Side-chain replacements in a minibinder directed at a phage tail protein

The target was a phage tail protein from Aurantimonadaceae, or possibly one domain of it. Its site combined hydrophobic side chains on strands with loop segments and several acidic residues.

Target sequence: MSSFMIATFTPPDNPSPGTTETHEPKVIRADFGDGYTQAAPAGLNSDRAEIEATWEILTPPERDQLVAFFTERGGFAPFYYRFPWHAEARKWTVERWSETLVVGSYHRINATFRESFTLAV

Starting sequence of the 70-residue minibinder: SEERDRRIRSLMRELARELRKEFPGVEREIIFALVVHFLKKRHGIEPDREMYEMMKRWFKPIIEEVEREQ

Structure prediction before any mutation:
């Protein structure tokens, strides 16, 4: 299928500066006698970033562009995007997104980006 | 810089006047989002996180003044 290539997300605009990145590294901890403790990552790719991205004001064509991309990716298909504060593009999935008509024909979209470490396109 | 901040506040005030006139019953939060949007689209000003937080602080007295005028 021609959709096996990893797509690049090219939004009409960057997300609002209020976007937040969260990390919760997975760790295996072992307790030894006398309170001595060792810790290690829980496995490969133990730290997966999560970003709550917001586009506060979108025109109808811009809204259509975003929704079409997220819908086509289906919540499971990864894509590349470089957020402004990142040095390199990373792979993401968008697990959920929402939209609100805010005023006139302008829309707001919120989307949850979760870092993907899969080899799949 | 003080000069940059004065320019941005001036533009915010002009935009707030225009937008409040166009959308008189809309929440202040939405007017602010529109101000930020048009600062970018019309004037090429895209704030980083620090500037965005400063703009939020500046907006309250600006929108209060605009609303008193109208």
């Amino acid at each position: 299928m021609s959709s096996f290539m990893i797509a690049t997300f090219t939004p009409p605009d960057n997300p609002s500066p209020g976007t937040t990145e969260t990390h919760e590294p997975k760790v295996i901890r072992a307790d030894f006698g006398d309170g001595y403790t060792q810790a290690a990552p829980a496995g490969l790719n133990s730290d997966r970033a999560e970003i709550e991205a917001t586009w506060e004001i979108l025109t109808p064509p811009e809204r259509d562009q975003l929704v079409a991309f997220f819908t086509e990716r289906g919540g499971f298909a990864p894509f590349y995007y470089r957020f402004p504060w990142h040095a390199e593009a990373r792979k993401w999935t968008v697990e959920r997104w929402s939209e609100t008509l805010v005023v006139g024909s302008y829309h707001r979209i919120n989307a949850t980006f979760r870092e993907s470490f899969t080899l799949a396109v | 810089s003080e000069e940059r901040d004065r320019r941005i506040r001036s533009l915010m005030r002009e935009l707030a006047r225009e937008l409040r006139k166009e959308f008189p019953g809309v929440e202040r939060e939405i007017i602010f989002a529109l101000v930020v949007h048009f600062l970018k689209k019309r004037h090429g000003i895209e704030p980083d996180r620090e500037m965005y937080e400063m703009m939020k602080r500046w907006f309250k007295p600006i929108i209060e003044e605009v609303e008193r005028e109208q």

In the starting model, binder F23, V26 and I30 lay against target V103, while A33, L34 and H37 of the binder's second helix surrounded target I57. Binder K40 formed a salt bridge with target D13, and K41 with both D13 and E62. From the third helix, R49 and Y52 met the target loop carrying P17 and G18.

All structures and binding effects described here came from computation rather than measurement. Each trial was built on, and compared with, the best design so far, termed the template.

The first trial introduced R49P, and its predicted effect on binding was unfavorable. The arginine had hydrogen-bonded to the backbone of target P17 and rested against G18, whereas proline kept no stable contact. Proline has no donor for such a bond, which probably contributed to the loss.

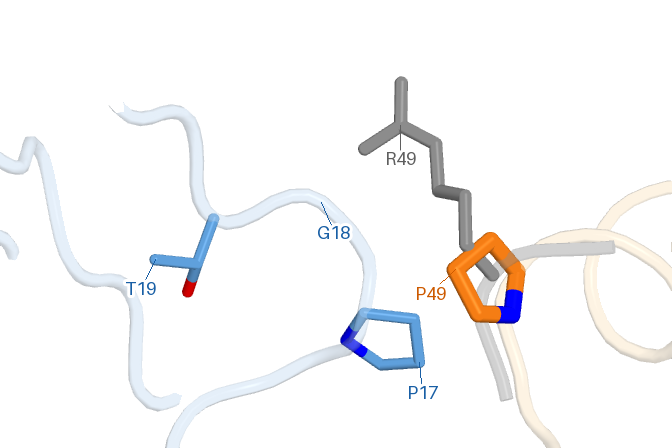
R49P beside target P17, G18 and T19, with the old side chain in gray, the new one in orange and target residues in blue. Each close-up shows one of several predicted models, with close polar atoms joined by dashes; a bond that most other predictions lack is treated as absent in the text.

Modeling suggested that, upon the replacements E29N, A33R and K41E, the binder lost much of its affinity. No reliable complex emerged. Binder E29 had made no lasting contact, but A33 had adjoined target I57 and K41 had paired with target D13 and E62. Crowding by arginine and repulsion of the new glutamate were both plausible causes.

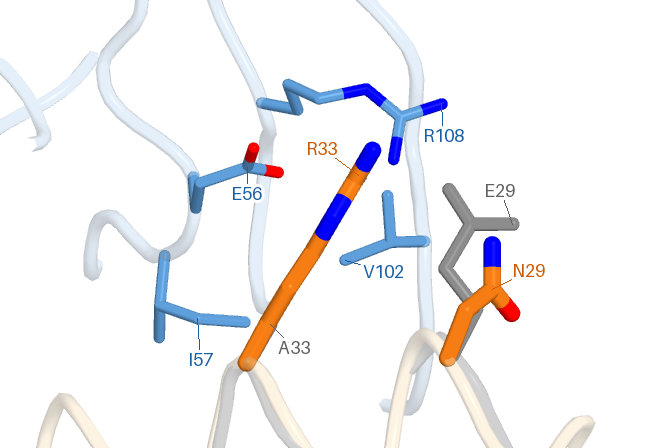
A33R and E29N, superposed on the template's pose, near target E56, I57, V102 and R108.

In the next model, K40N rendered the binder less adherent to the target. The lysine had lain against target D13 and formed a salt bridge with it. The shorter, neutral asparagine held no contact, suggesting that reach and positive charge mattered here.

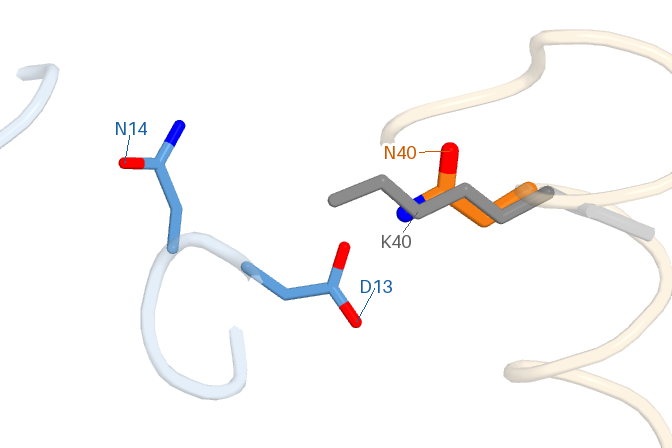
K40N near target D13 and N14.

Set against the template, the R49T variant was predicted to bind more weakly. Threonine preserved the hydrogen bond to the backbone of target P17 but lost the contact with G18. That bond alone was apparently no substitute for the long arginine side chain.

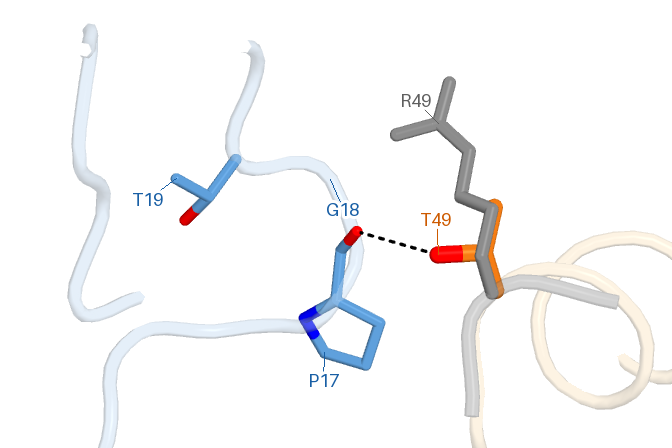
R49T near target P17, G18 and T19.

If L34I and K41E were made together, binding was likely to be much poorer. The leucine had contacted target I57 and Y106, and the lysine target D13 and E62, but the variant could not be placed with confidence. Charge reversal beside two carboxylates was again a suspect, although the pair was not separated here.

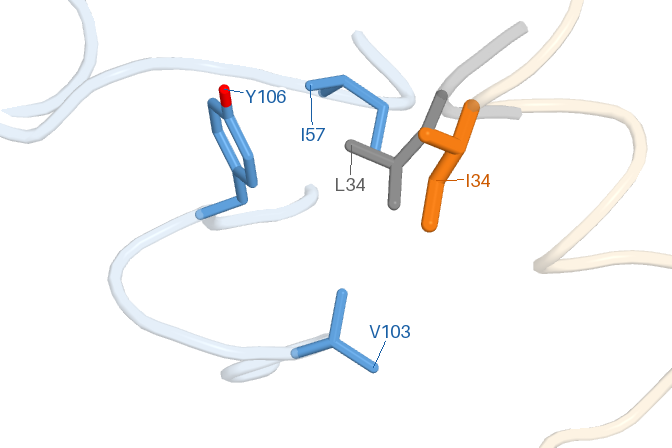
L34I near target I57, V103 and Y106.

Assessed with V26F, E29K and L34Y, the binder was predicted to fall far short of the template. Its position on the target became uncertain. Binder V26 had touched target V103, and L34 had met I57 and Y106, so the larger aromatic rings may have overfilled these hydrophobic contacts. The role of E29K was unresolved.

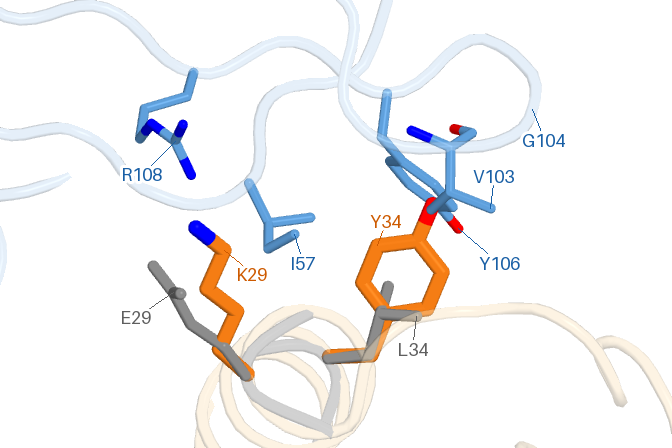
L34Y and E29K, superposed on the template's pose, near target I57, V103, Y106 and R108.

For A33G with H37R, the computed effect on binding was roughly neutral. Arginine kept the histidine's contact with target I57, adding a hydrogen bond to its backbone and a salt bridge with target E62. Glycine, however, only grazed I57, and binder K41 lost its bridge to target D13. Gains and losses may have cancelled, and the template was retained.

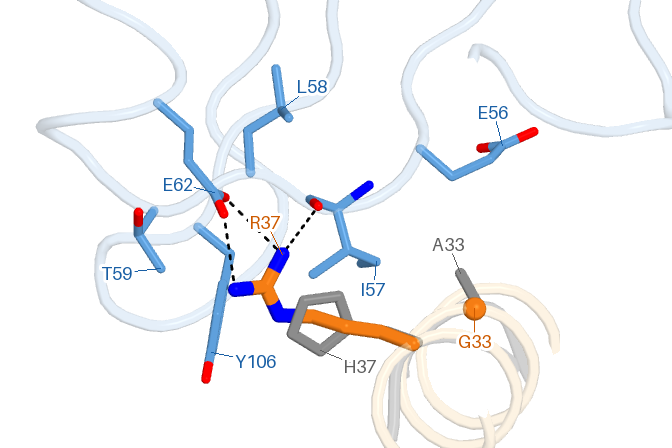
H37R and A33G near target E56, I57, E62 and Y106.

Modeling indicated that, with A33D and H37F, the binder gained affinity. Both old residues had touched target I57 alone. Phenylalanine now also reached target Y106, aspartate extended to target E56, and binder Y52 gained a hydrogen bond to E56. Broader packing may have outweighed both the like charges of D33 and E56 and the loss of the bridge from binder K41 to target D13. This variant became the template.

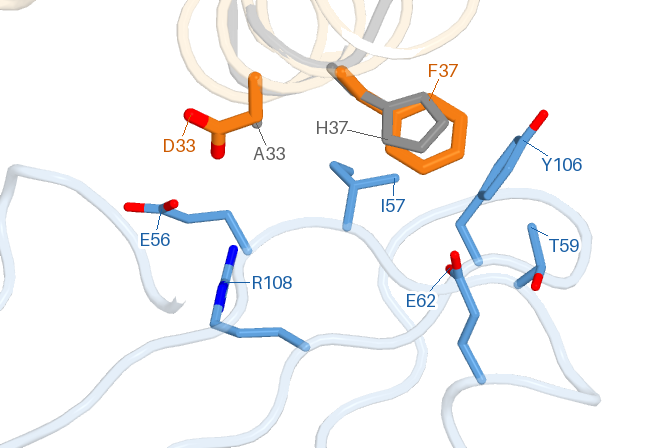
A33D and H37F near target E56, I57, Y106 and R108.

In the following model, L34Q, F37I and F38Y together left the binder far less adherent, with no dependable bound arrangement. Binder L34 and F37 had both covered target I57 and Y106, while F38 had only brushed Y106. A polar amide and a smaller branched side chain probably suited this hydrophobic patch poorly.

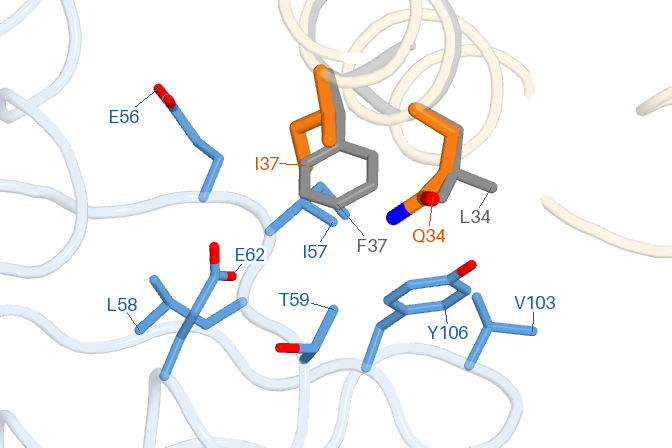
L34Q and F37I, superposed on the template's pose, near target I57, V103 and Y106.

Compared with the template, the variant carrying I30E, F37I and K40N was predicted to bind far more weakly, and its placement was unreliable. The replacements put a charge where isoleucine had met target V102 and V103, removed the ring from I57 and Y106, and withdrew a partner of D13. Any of these could have contributed.

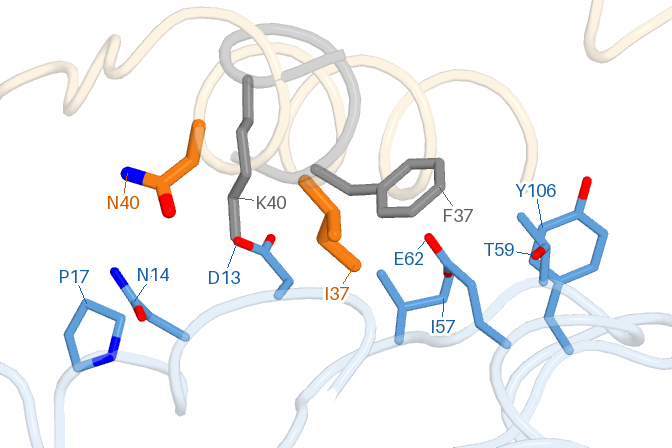
F37I and K40N near target D13, I57, E62 and Y106.

With K40R, binding was likely to be comparable. The lysine's salt bridge to target D13 gave way to glancing contacts along target residues D13 to P17. Retaining a long cationic side chain near the aspartate may have sufficed, and the template stayed unchanged.

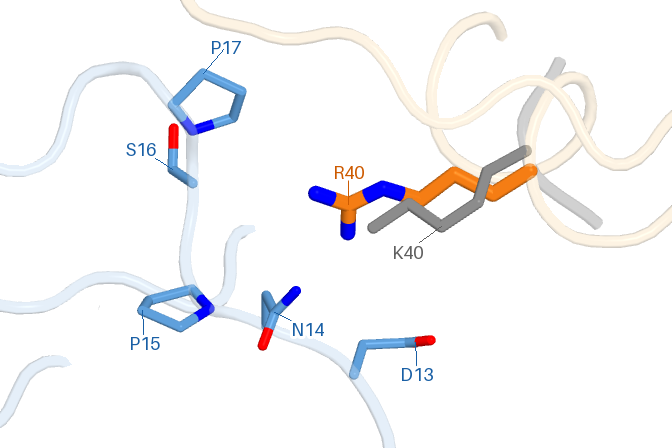
K40R beside the target stretch from D13 to P17.

Assessed with E46S, the binder was predicted to outperform the template. The glutamate, in a binder loop, had hydrogen-bonded to target N14 but also sat close to the like charge of D13. Serine made no persistent contact, so relief of repulsion was presumably worth more than the lost bond. S46 was carried forward.

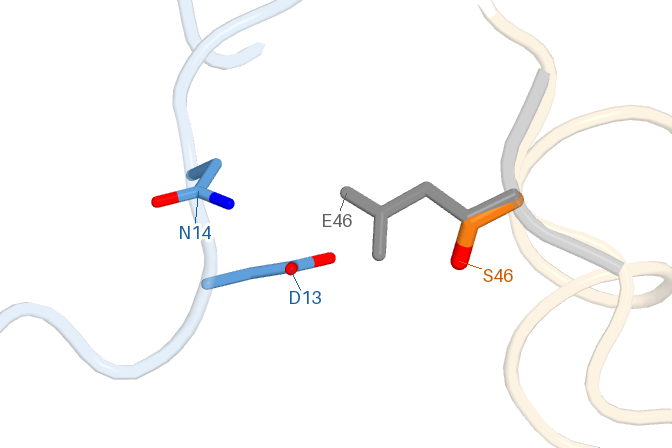
E46S near target D13 and N14.

For L34I alone, the predicted effect was unfavorable. Isoleucine touched target I57 and Y106 just as leucine had, so the contacts did not explain the result, although branching near the backbone might have fitted the helix less well. The loss was milder than with K41E on the earlier template, further implicating that charge reversal.

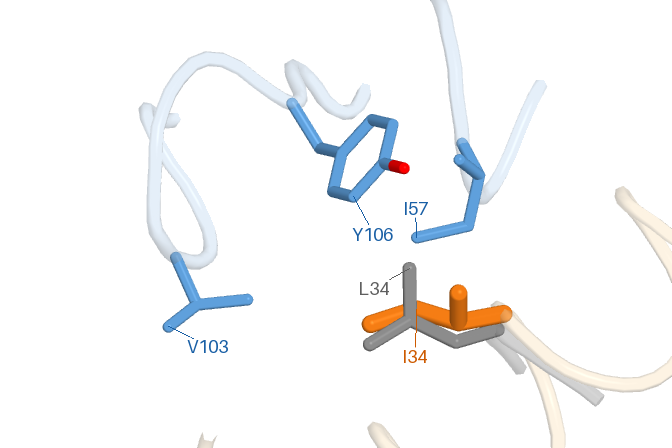
L34I beside target I57, V103 and Y106.

Modeling suggested that, upon V26T, K40R and Y52W, the binder gained affinity. Threonine preserved the contact with target V103, and arginine the salt bridge with target D13. Tryptophan gave up the tyrosine's hydrogen bond to target E56 but spread from P17 onto G18, and binder K41 regained its bridge to D13. The wider ring may have helped, though it was not tested alone. All three replacements entered the template.

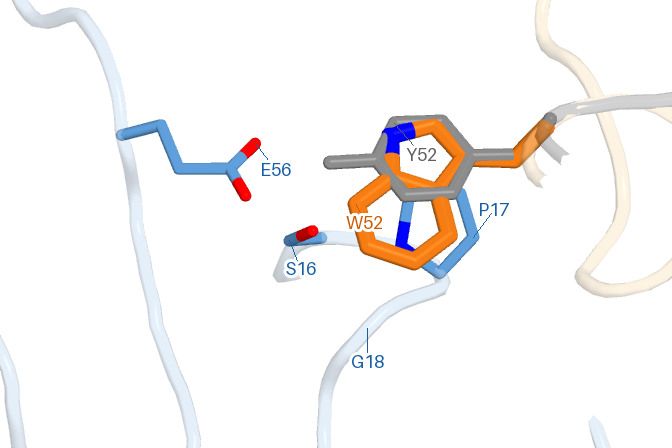
Y52W near target S16, P17, G18 and E56.

As modeled, D33A, R40K and P61E made the binder less adherent. Alanine kept target I57 but lost E56, lysine maintained the bridge to target D13, and binder position 61 remained without contacts. Binder K41 again lost D13. Since lysine and arginine had earlier seemed interchangeable, reduced packing at position 33 was a possible cause, but an indirect effect of P61E could not be excluded.

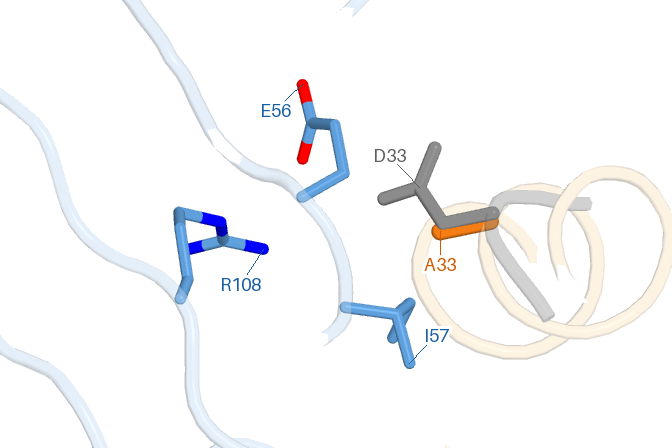
D33A near target E56, I57 and R108.

Relative to the template, the R49D variant was predicted to bind far more weakly. Aspartate only skimmed target P17, losing the backbone hydrogen bond and the G18 contact. Binder T26 also parted from target V103, and K41 from D13. Like proline and threonine, it lacked arginine's reach, and its charge may have been unwelcome at an acidic site.

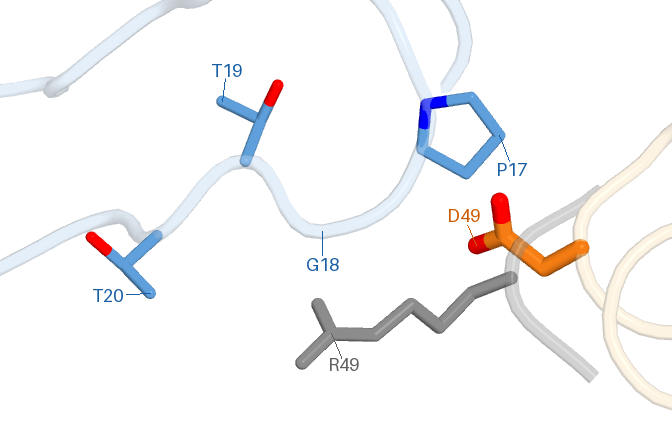
R49D near target P17, G18, T19 and T20.

If F23E was made, binding was likely to be much poorer, and no convincing complex was obtained. The phenylalanine, in a binder loop, had rested on target V103. A carboxylate probably could not replace this nonpolar contact, and the ring may also have supported the binder's own fold.

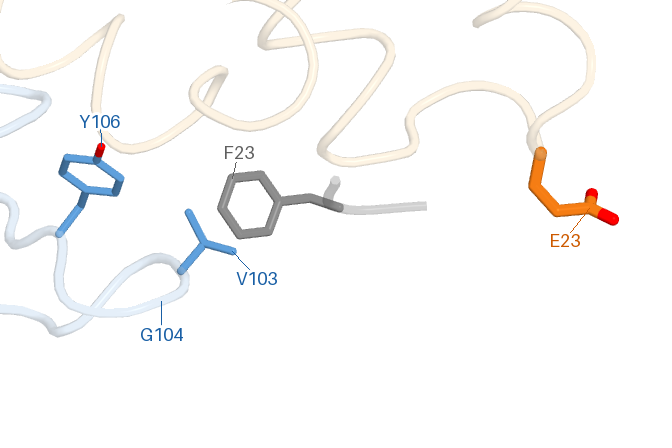
F23E, superposed on the template's pose, near target V103, G104 and Y106.

Assessed with K41N and D48N, the binder was predicted to perform far below the template and lacked a well-defined pose. The lysine had bridged target D13 and E62, whereas the aspartate had only marginal contact with target P17. Loss of the positive charge seemed the likelier cause, consistent with both K41E variants.

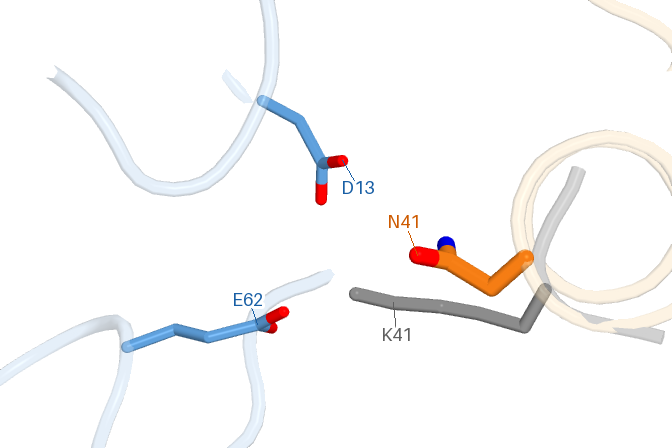
K41N, superposed on the template's pose, near target D13 and E62.

For D33K, F37Y and W52Y, the computed effect on binding was strongly unfavorable. Lysine formed a salt bridge with target E56 but approached the like charge of target R108. Y37 kept target I57 while exchanging Y106 for a hydrogen bond to E62, Y52 lost target G18, and binder F23 newly reached Y106. The added polar bonds apparently did not compensate for the repulsion and altered aromatic packing.

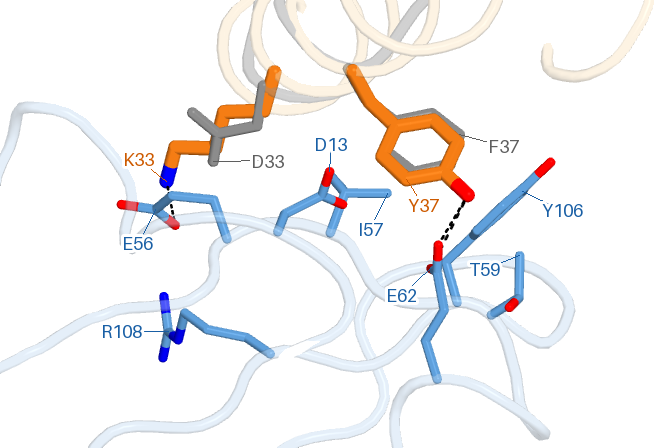
F37Y and D33K near target E56, I57, E62, Y106 and R108.

The best design overall combined V26T, A33D, H37F, K40R, E46S and Y52W. It was predicted to bind far better than the starting design, with a confidently modeled interface.

Final sequence: SEERDRRIRSLMRELARELRKEFPGTEREIIFDLVVFFLRKRHGISPDREMWEMMKRWFKPIIEEVEREQ

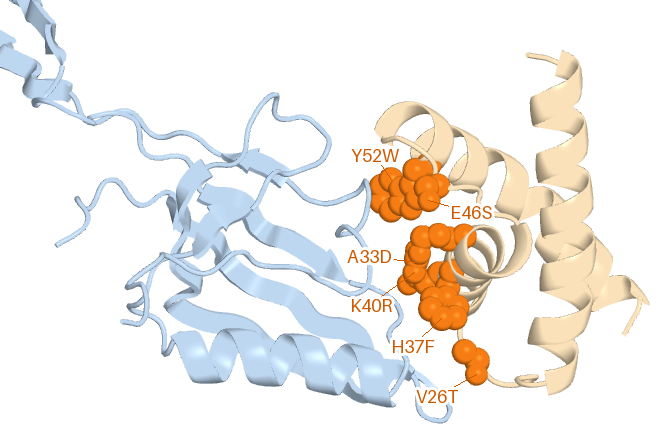
The final complex, with the target in pale blue, the binder in pale orange and the side chains that differ from the start as orange spheres.

Taken together, the predictions favored hydrophobic cover of target V103 by binder F23 and I30, with threonine tolerated at position 26, and of target I57 and Y106 by L34 and F37. They favored long cationic side chains at binder positions 40 and 41, facing target D13 and E62, and a small neutral residue at 46. Against target P17 and G18, arginine was preferred at binder position 49, and the best design had tryptophan at 52. Aspartate was accommodated at binder position 33 despite target E56, perhaps because target R108 lay nearby. The support for T26, D33, F37 and W52 came only from combined replacements.

The predictions argued against an acid at binder position 23 or 49, shorter residues at 49, asparagine at 40 and even isoleucine at 34. With less certain attribution, they also disfavored removing the positive charge at 41, adding one at 33, or placing charged, polar or bulkier residues at 30 and 34, as well as trading aromatic packing for new polar bonds.